User: The target is a DUF1893 domain-containing protein.

Target sequence: MKQKFEKFLKSSWGLEIWLACPPKSRLAGRRRGNLIFRSKKAGVAGLLAFIQKHDKKYSNLVIFDKIVGRGAALLAAYLKAKEIYGKTGSKLAAKSLRKYKIKFYSQKTVPNILNRDQTGLCPFEKLSLGKTPEKFYKCLIK

Starting binder: SDEEDALYRRRAASGETPAALLAAVMTPAEFSRFVRDMARAMGVEGPSTVDEQFAWLDRVLRSDDGVEFIDEQ

Predicted complex (target, then binder):
């Protein structure tokens, strides 16, 4: 997974989802091995696109994400992902991922995911506070 | 304008859509910047009016623009 993550970091993709150890029948006919999804959108926006189209057909999900805040961590927990590899992760995300027993690697760790001008928290971080994975997801699909 | 600020507060307080919920944790200026920054990151022209910003953000959050599903069953 580390070599695949390094390729992802060099790419223009914001998020990728892989099968860590898929059943052999799910690999039949695949041209990119275990890769099942990728998005130009990172973090919450990218994960949301995946969840809305998938009805829990897959297990053993591994997520590569350029931006891992608490919101992304809650959606990873909603998906019951096994692992997440982040380019930039927050301490808030790490705490949530430990709570939900999701293995977390982050190339860079920051206290919080901030908005672009760094005057406050990213809006998804703000919205994620105090919410469970289910409550957070339901806010985003209203 | 005062009219746009009133509209923003009304839409944000409604809680009816994901954009409204996100707007409720921001100021109007922060919301406009958030929407503009997202449009710029996507390489598209962003919305201008308050109504357009809310509609645009709700559309983007439900969109599969820029995604690739591989080996769907």
């Amino acid at each position: 997974m580390k070599q695949k993550f390094e390729k992802f970091l060099k790419s223009s993709w914001g998020l990728e989802i892989w099968l860590a150890c898929p059943p052999k029948s799910r690999l039949a006919g695949r041209r990119r091995g275990n890769l099942i999804f990728r998005s130009k959108k990172a973090g919450v926006a990218g994960l949301l696109a995946f969840i809305q189209k998938h009805d829990k057909k897959y297990s053993n999900l591994v997520i590569f994400d350029k931006i891992v805040g608490r919101g992304a961590a809650l959606l990873a927990a909603y998906l019951k992902a096994k692992e997440i590899y982040g380019k930039t992760g927050s301490k808030l995300a790490a705490k949530s991922l430990r709570k939900y027993k999701i293995k977390f690697y982050s190339q860079k760790t920051v206290p919080n995911i901030l908005n672009r001008d760094q005057t406050g928290l990213c809006p998804f971080e703000k919205l994620s506070l105090g919410k469970t994975p289910e409550k957070f997801y339901k806010c985003l699909i209203k | 304008s005062d009219e746009e600020d009133a509209l923003y507060r009304r839409r944000a307080a409604s809680g009816e859509t994901p954009a409204a919920l996100l707007a409720a944790v921001m100021t109007p200026a922060e919301f406009s910047r958030f929407v503009r920054d997202m449009a710029r990151a996507m390489g598209v022209e962003g919305p201008s009016t308050v109504d357009e910003q809310f509609a645009w953000l709700d559309r983007v959050l439900r969109s599969d623009d820029g995604v690739e599903f591989i080996d769907e069953q």

Every effect on binding here is a prediction, drawn from structures that are modeled rather than measured.

What happens with binder substitutions V to A at position 60, L to G at 61 and E to N at 72?

Expert: This mutant is predicted to destabilize the complex. A60 keeps the backbone hydrogen bond to target K41, and position 72 stays peripheral, but G61 loses the leucine's contacts with target L48 and F124. That lost hydrophobic packing is a likely cause, though it isn't isolated.

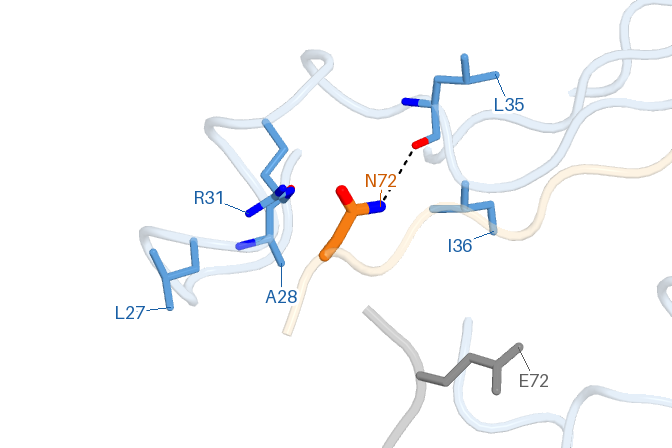
E to N at position 72 near target R31 and L35, with the old binder overlaid on the new pose (old side chain gray, new orange, target blue). Each close-up shows one of several predicted models, with close polar atoms joined by dashes; the discussion ignores those that don't recur across predictions.

User: And P to Q at position 18, L to I at 22 and S to W at 63?

Expert: They are predicted to destabilize the complex greatly, leaving no reliable binding arrangement. In the parent sequence, L22 rests against target P123, F124 and L127. Isoleucine may fit that patch poorly, but any of the substitutions could be responsible.

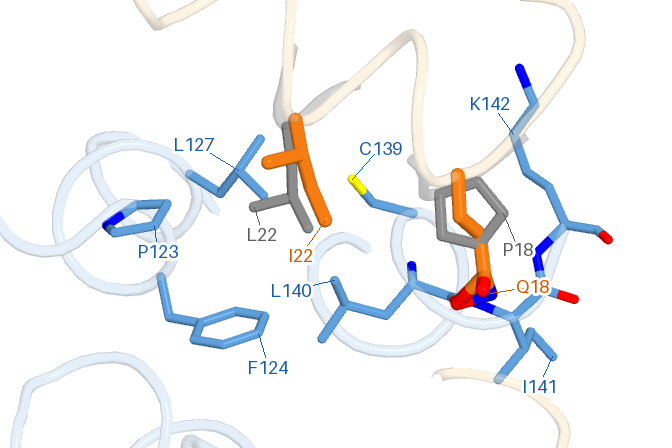
P to Q at position 18 and L to I at 22, near target F124, L127 and L140.

User: What about A to R at position 29?

Expert: Predicted stability is essentially unchanged. Neither residue makes lasting contact with the target, and the parent sequence stays.

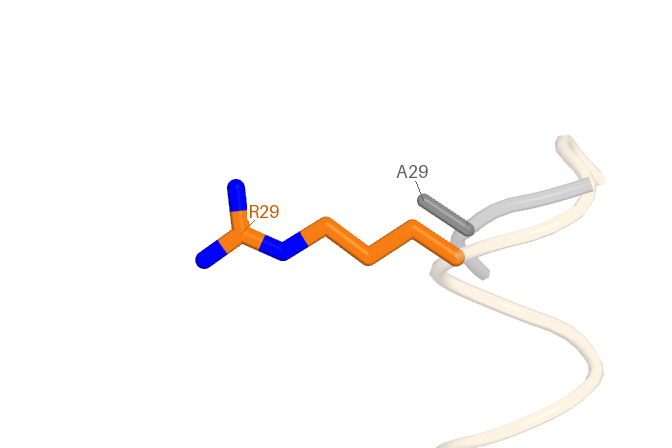
A to R at position 29, with no target residue nearby.

User: P to D at position 18, V to E at 67 and D to W at 71?

Expert: Strong destabilization is predicted, and the binder's placement becomes uncertain. Binder V67 lies against target F37 and S39, where a charge may be costly, although its share of the effect is unknown.

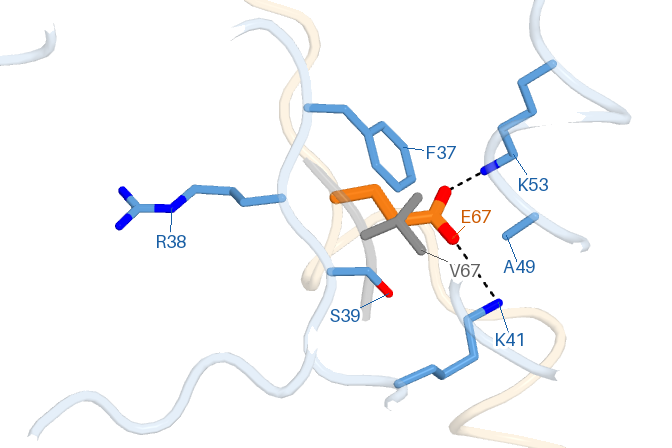
V to E at position 67, near target F37 and S39.

User: D to P at position 37, R to M at 62 and V to I at 67?

Expert: This combination is predicted to destabilize the complex severely, with no dependable pose. It removes binder D37's salt bridge to target R116 and puts proline in a helix, both plausible contributors.

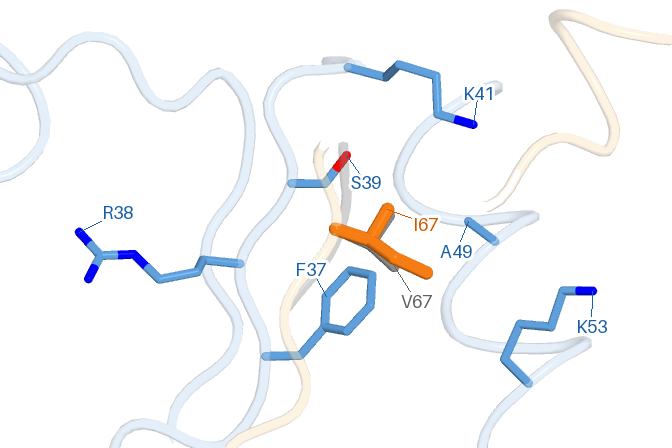
V to I at position 67, near target F37 and S39.

User: E to K at position 30, R to Y at 62 and D to Y at 71?

Expert: The modeled complex is greatly destabilized. In the parent sequence, E30 pairs with target K126, and R62 hydrogen-bonds to the backbone of target K142. Charge reversal or loss of that bond might matter, but the mutant's contacts are too uncertain to tell.

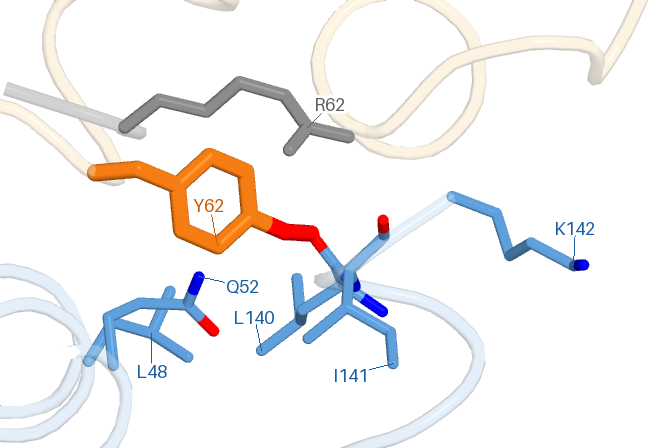
R to Y at position 62, near target Q52, I141 and K142.

User: How does F to W at position 69 fare?

Expert: It is predicted to be roughly neutral. Tryptophan keeps the contacts with target F37, K53 and H54 and adds F50. The site seems to accept a larger aromatic ring without rewarding it, so binder F69 stays.

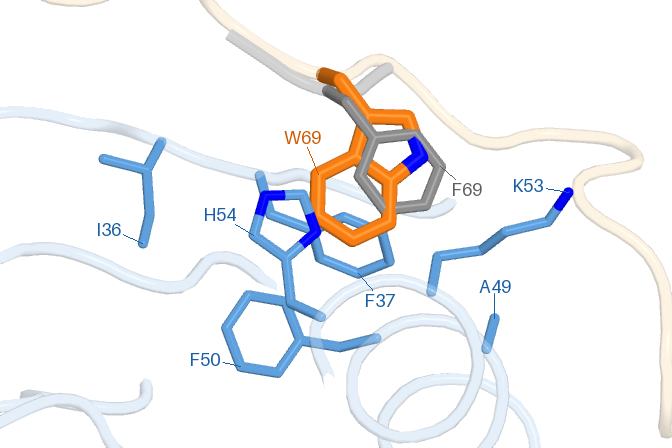
F to W at position 69, near target F37, F50, K53 and H54.

User: And P to G at position 18?

Expert: This substitution is predicted to stabilize the complex greatly. Proline sits against target L140 and K142, which glycine only grazes. Along the same binder helix, however, L21 gains contact with target L127, L22 with target L140, and V25 with target P123. Removing the ring may let the helix settle onto this hydrophobic surface, outweighing lost salt bridges to target K126 and R32. This mutant becomes the parent sequence.

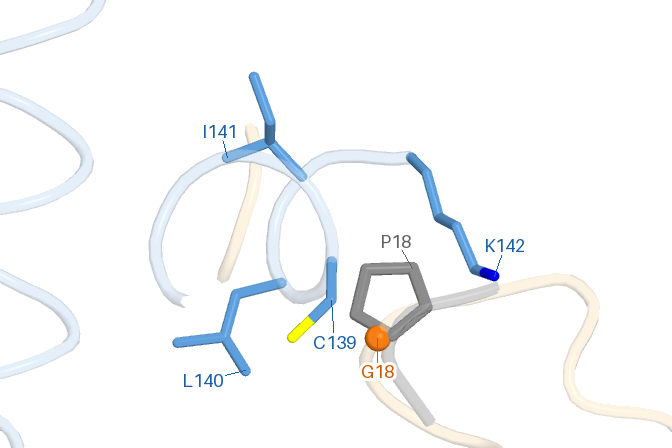
P to G at position 18, near target C139, L140 and K142.

User: E to W at position 16, L to Y at 22 and L to W at 61?

Expert: Together they are predicted to destabilize the complex sharply, and no trustworthy pose emerges. Both binder leucines contact target F124, so bulky aromatics may overcrowd that patch.

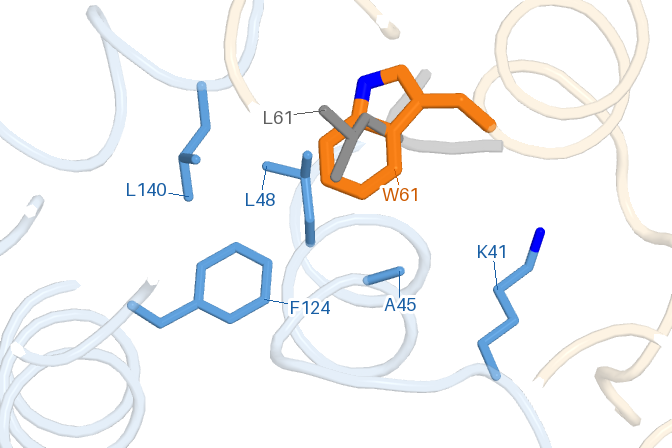
L to W at position 61, near target L48, F124 and L140.

User: What does A to S at position 41 do?

Expert: It is predicted to destabilize the complex. Alanine brushes target K40, whereas serine has no persistent partner. Binder V25 and R33 also lose packing against target P123 and R116, respectively, suggesting an indirect effect that the local contacts don't explain.

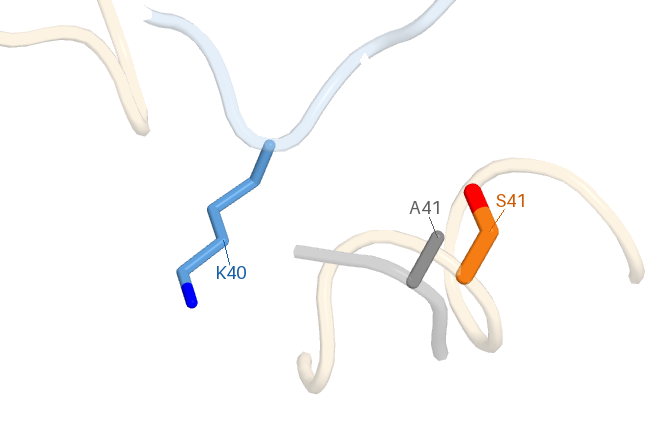
A to S at position 41, near target K40.

User: M to V at position 26, with D to Y at both 64 and 65?

Expert: The prediction is a large destabilization. The binder shifts, losing M26's contact with target P123, D64's salt bridge to target K53 and D65's backbone hydrogen bond to target K41. Small acidic loop residues may suit these lysines better than tyrosines do.

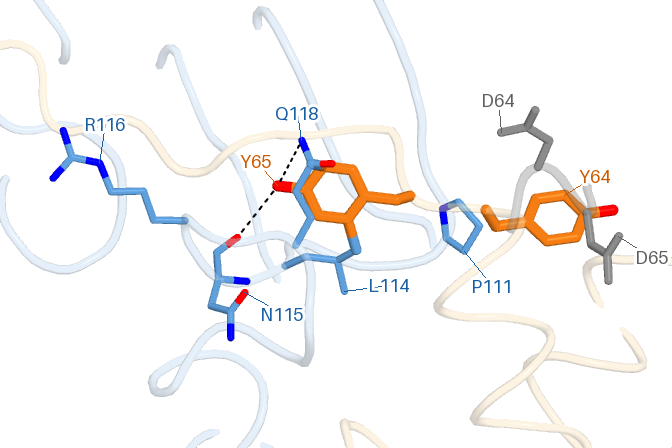
D to Y at positions 64 and 65, with target L114, N115 and R116 and the old binder overlaid on the new pose.

User: L to I at position 61, V to H at 67 and F to D at 69?

Expert: These are predicted to destabilize the complex heavily, leaving its geometry unresolved. Binder V67 and F69 both cover target F37, and polar replacements probably suit that ring less well.

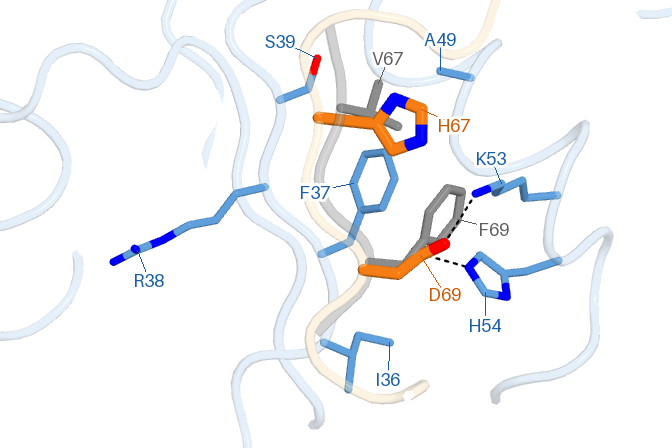
F to D at position 69 and V to H at 67, near target F37, K53 and H54.

User: G to K at position 66, I to M at 70 and E to A at 72?

Expert: Major destabilization is predicted, without a credible pose. In the parent sequence, G66 and I70 form backbone hydrogen bonds with target K40 and I36, respectively. Losing glycine's flexibility or isoleucine's preference for strands could disturb this pairing.

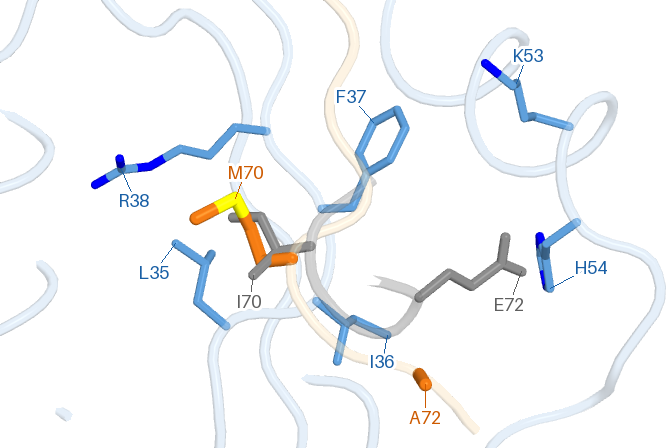
I to M at position 70 and E to A at 72, near target L35, I36 and H54.

User: E to K at position 16, R to A at 62 and I to V at 70?

Expert: This mutant is predicted to destabilize the complex strongly. A62 loses arginine's contact with target I141 and its hydrogen bond to target K142. V70 keeps the backbone pairing but no longer reaches target R38, while position 16 remains marginal. Either shortened side chain could contribute.

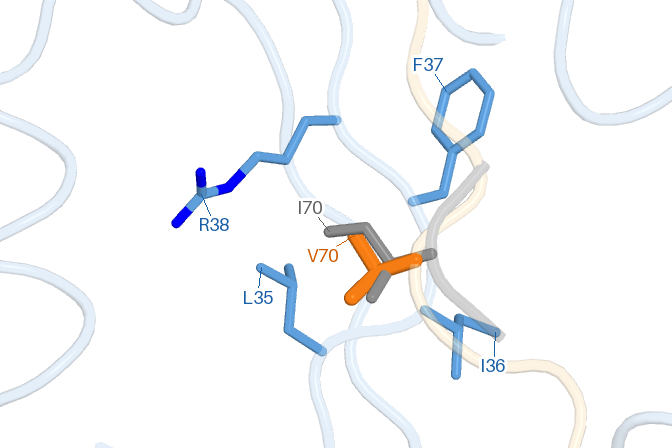
I to V at position 70, near target L35, I36 and R38.

User: L to Q at position 21, M to Q at 38 and A to S at 41?

Expert: The set is predicted to stabilize the complex. Q21 preserves contact with target L127 and C139, while S41 only skims the target. Binder Q38 and M42 now settle against target A42, and binder L61 reaches target L140, though some contacts elsewhere disappear. No substitution can be credited individually, and S41 alone is unfavorable in the predictions. All three enter the parent sequence.

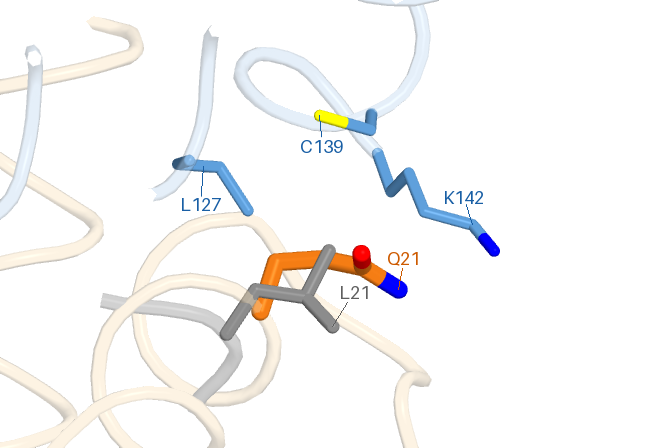
L to Q at position 21, near target L127, C139 and K142.

User: R to L at position 33, M to L at 42 and I to L at 70?

Expert: They are predicted to destabilize the complex, so the parent sequence stays. L33 touches target D117 but cannot form arginine's salt bridge, and L42 loses target A42. Since L70 keeps isoleucine's contacts, the other two seem likelier causes.

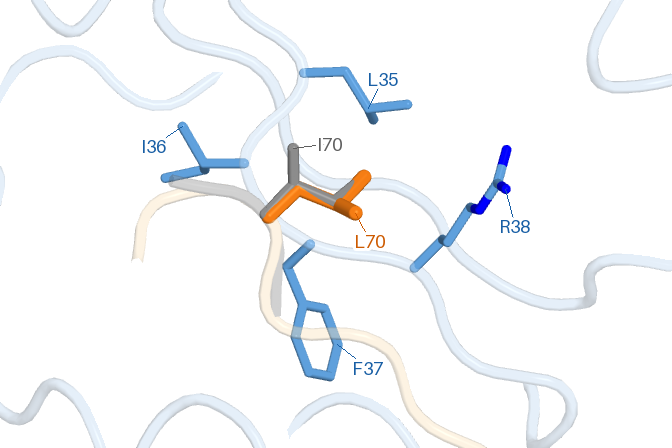
I to L at position 70, near target L35, I36 and R38.

User: Which design comes out best, and what does this target want?

Expert: The best carries G18, Q21, Q38 and S41, and is predicted to form a far more stable complex than the starting binder.

Its sequence: SDEEDALYRRRAASGETGAAQLAAVMTPAEFSRFVRDQARSMGVEGPSTVDEQFAWLDRVLRSDDGVEFIDEQ

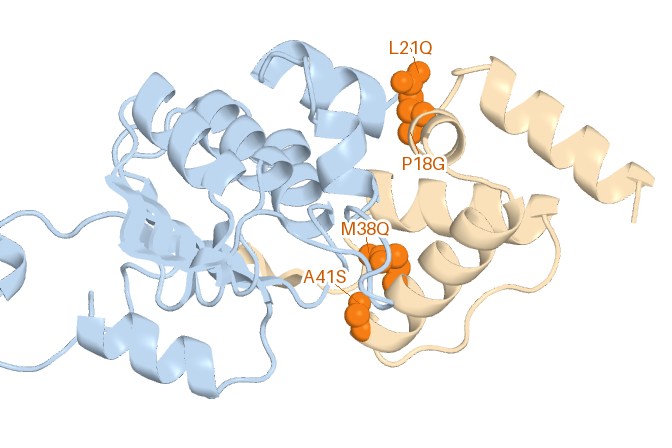
The whole final complex, with the target pale blue, the binder pale orange and side chains that differ from the start as orange spheres.

The predictions favor hydrophobic binder residues L22, F34 and L61 around target F124, with glycine rather than proline at binder position 18. They also favor a binder strand paired with the target's, carrying V67, an aromatic at 69 and I70 over target residues 35 to 39. Among polar contacts, the best model retains salt bridges from binder R33 and D37 to target D117 and R116, and binder R62's hydrogen bond to target K142.

In the binder, they argue against bulky aromatics at 22, 61, 64 and 65, glycine at 61, polar residues at 67 and 69, proline at 37, and replacing R62 or G66. These cautions come from combined substitutions, so each is tentative.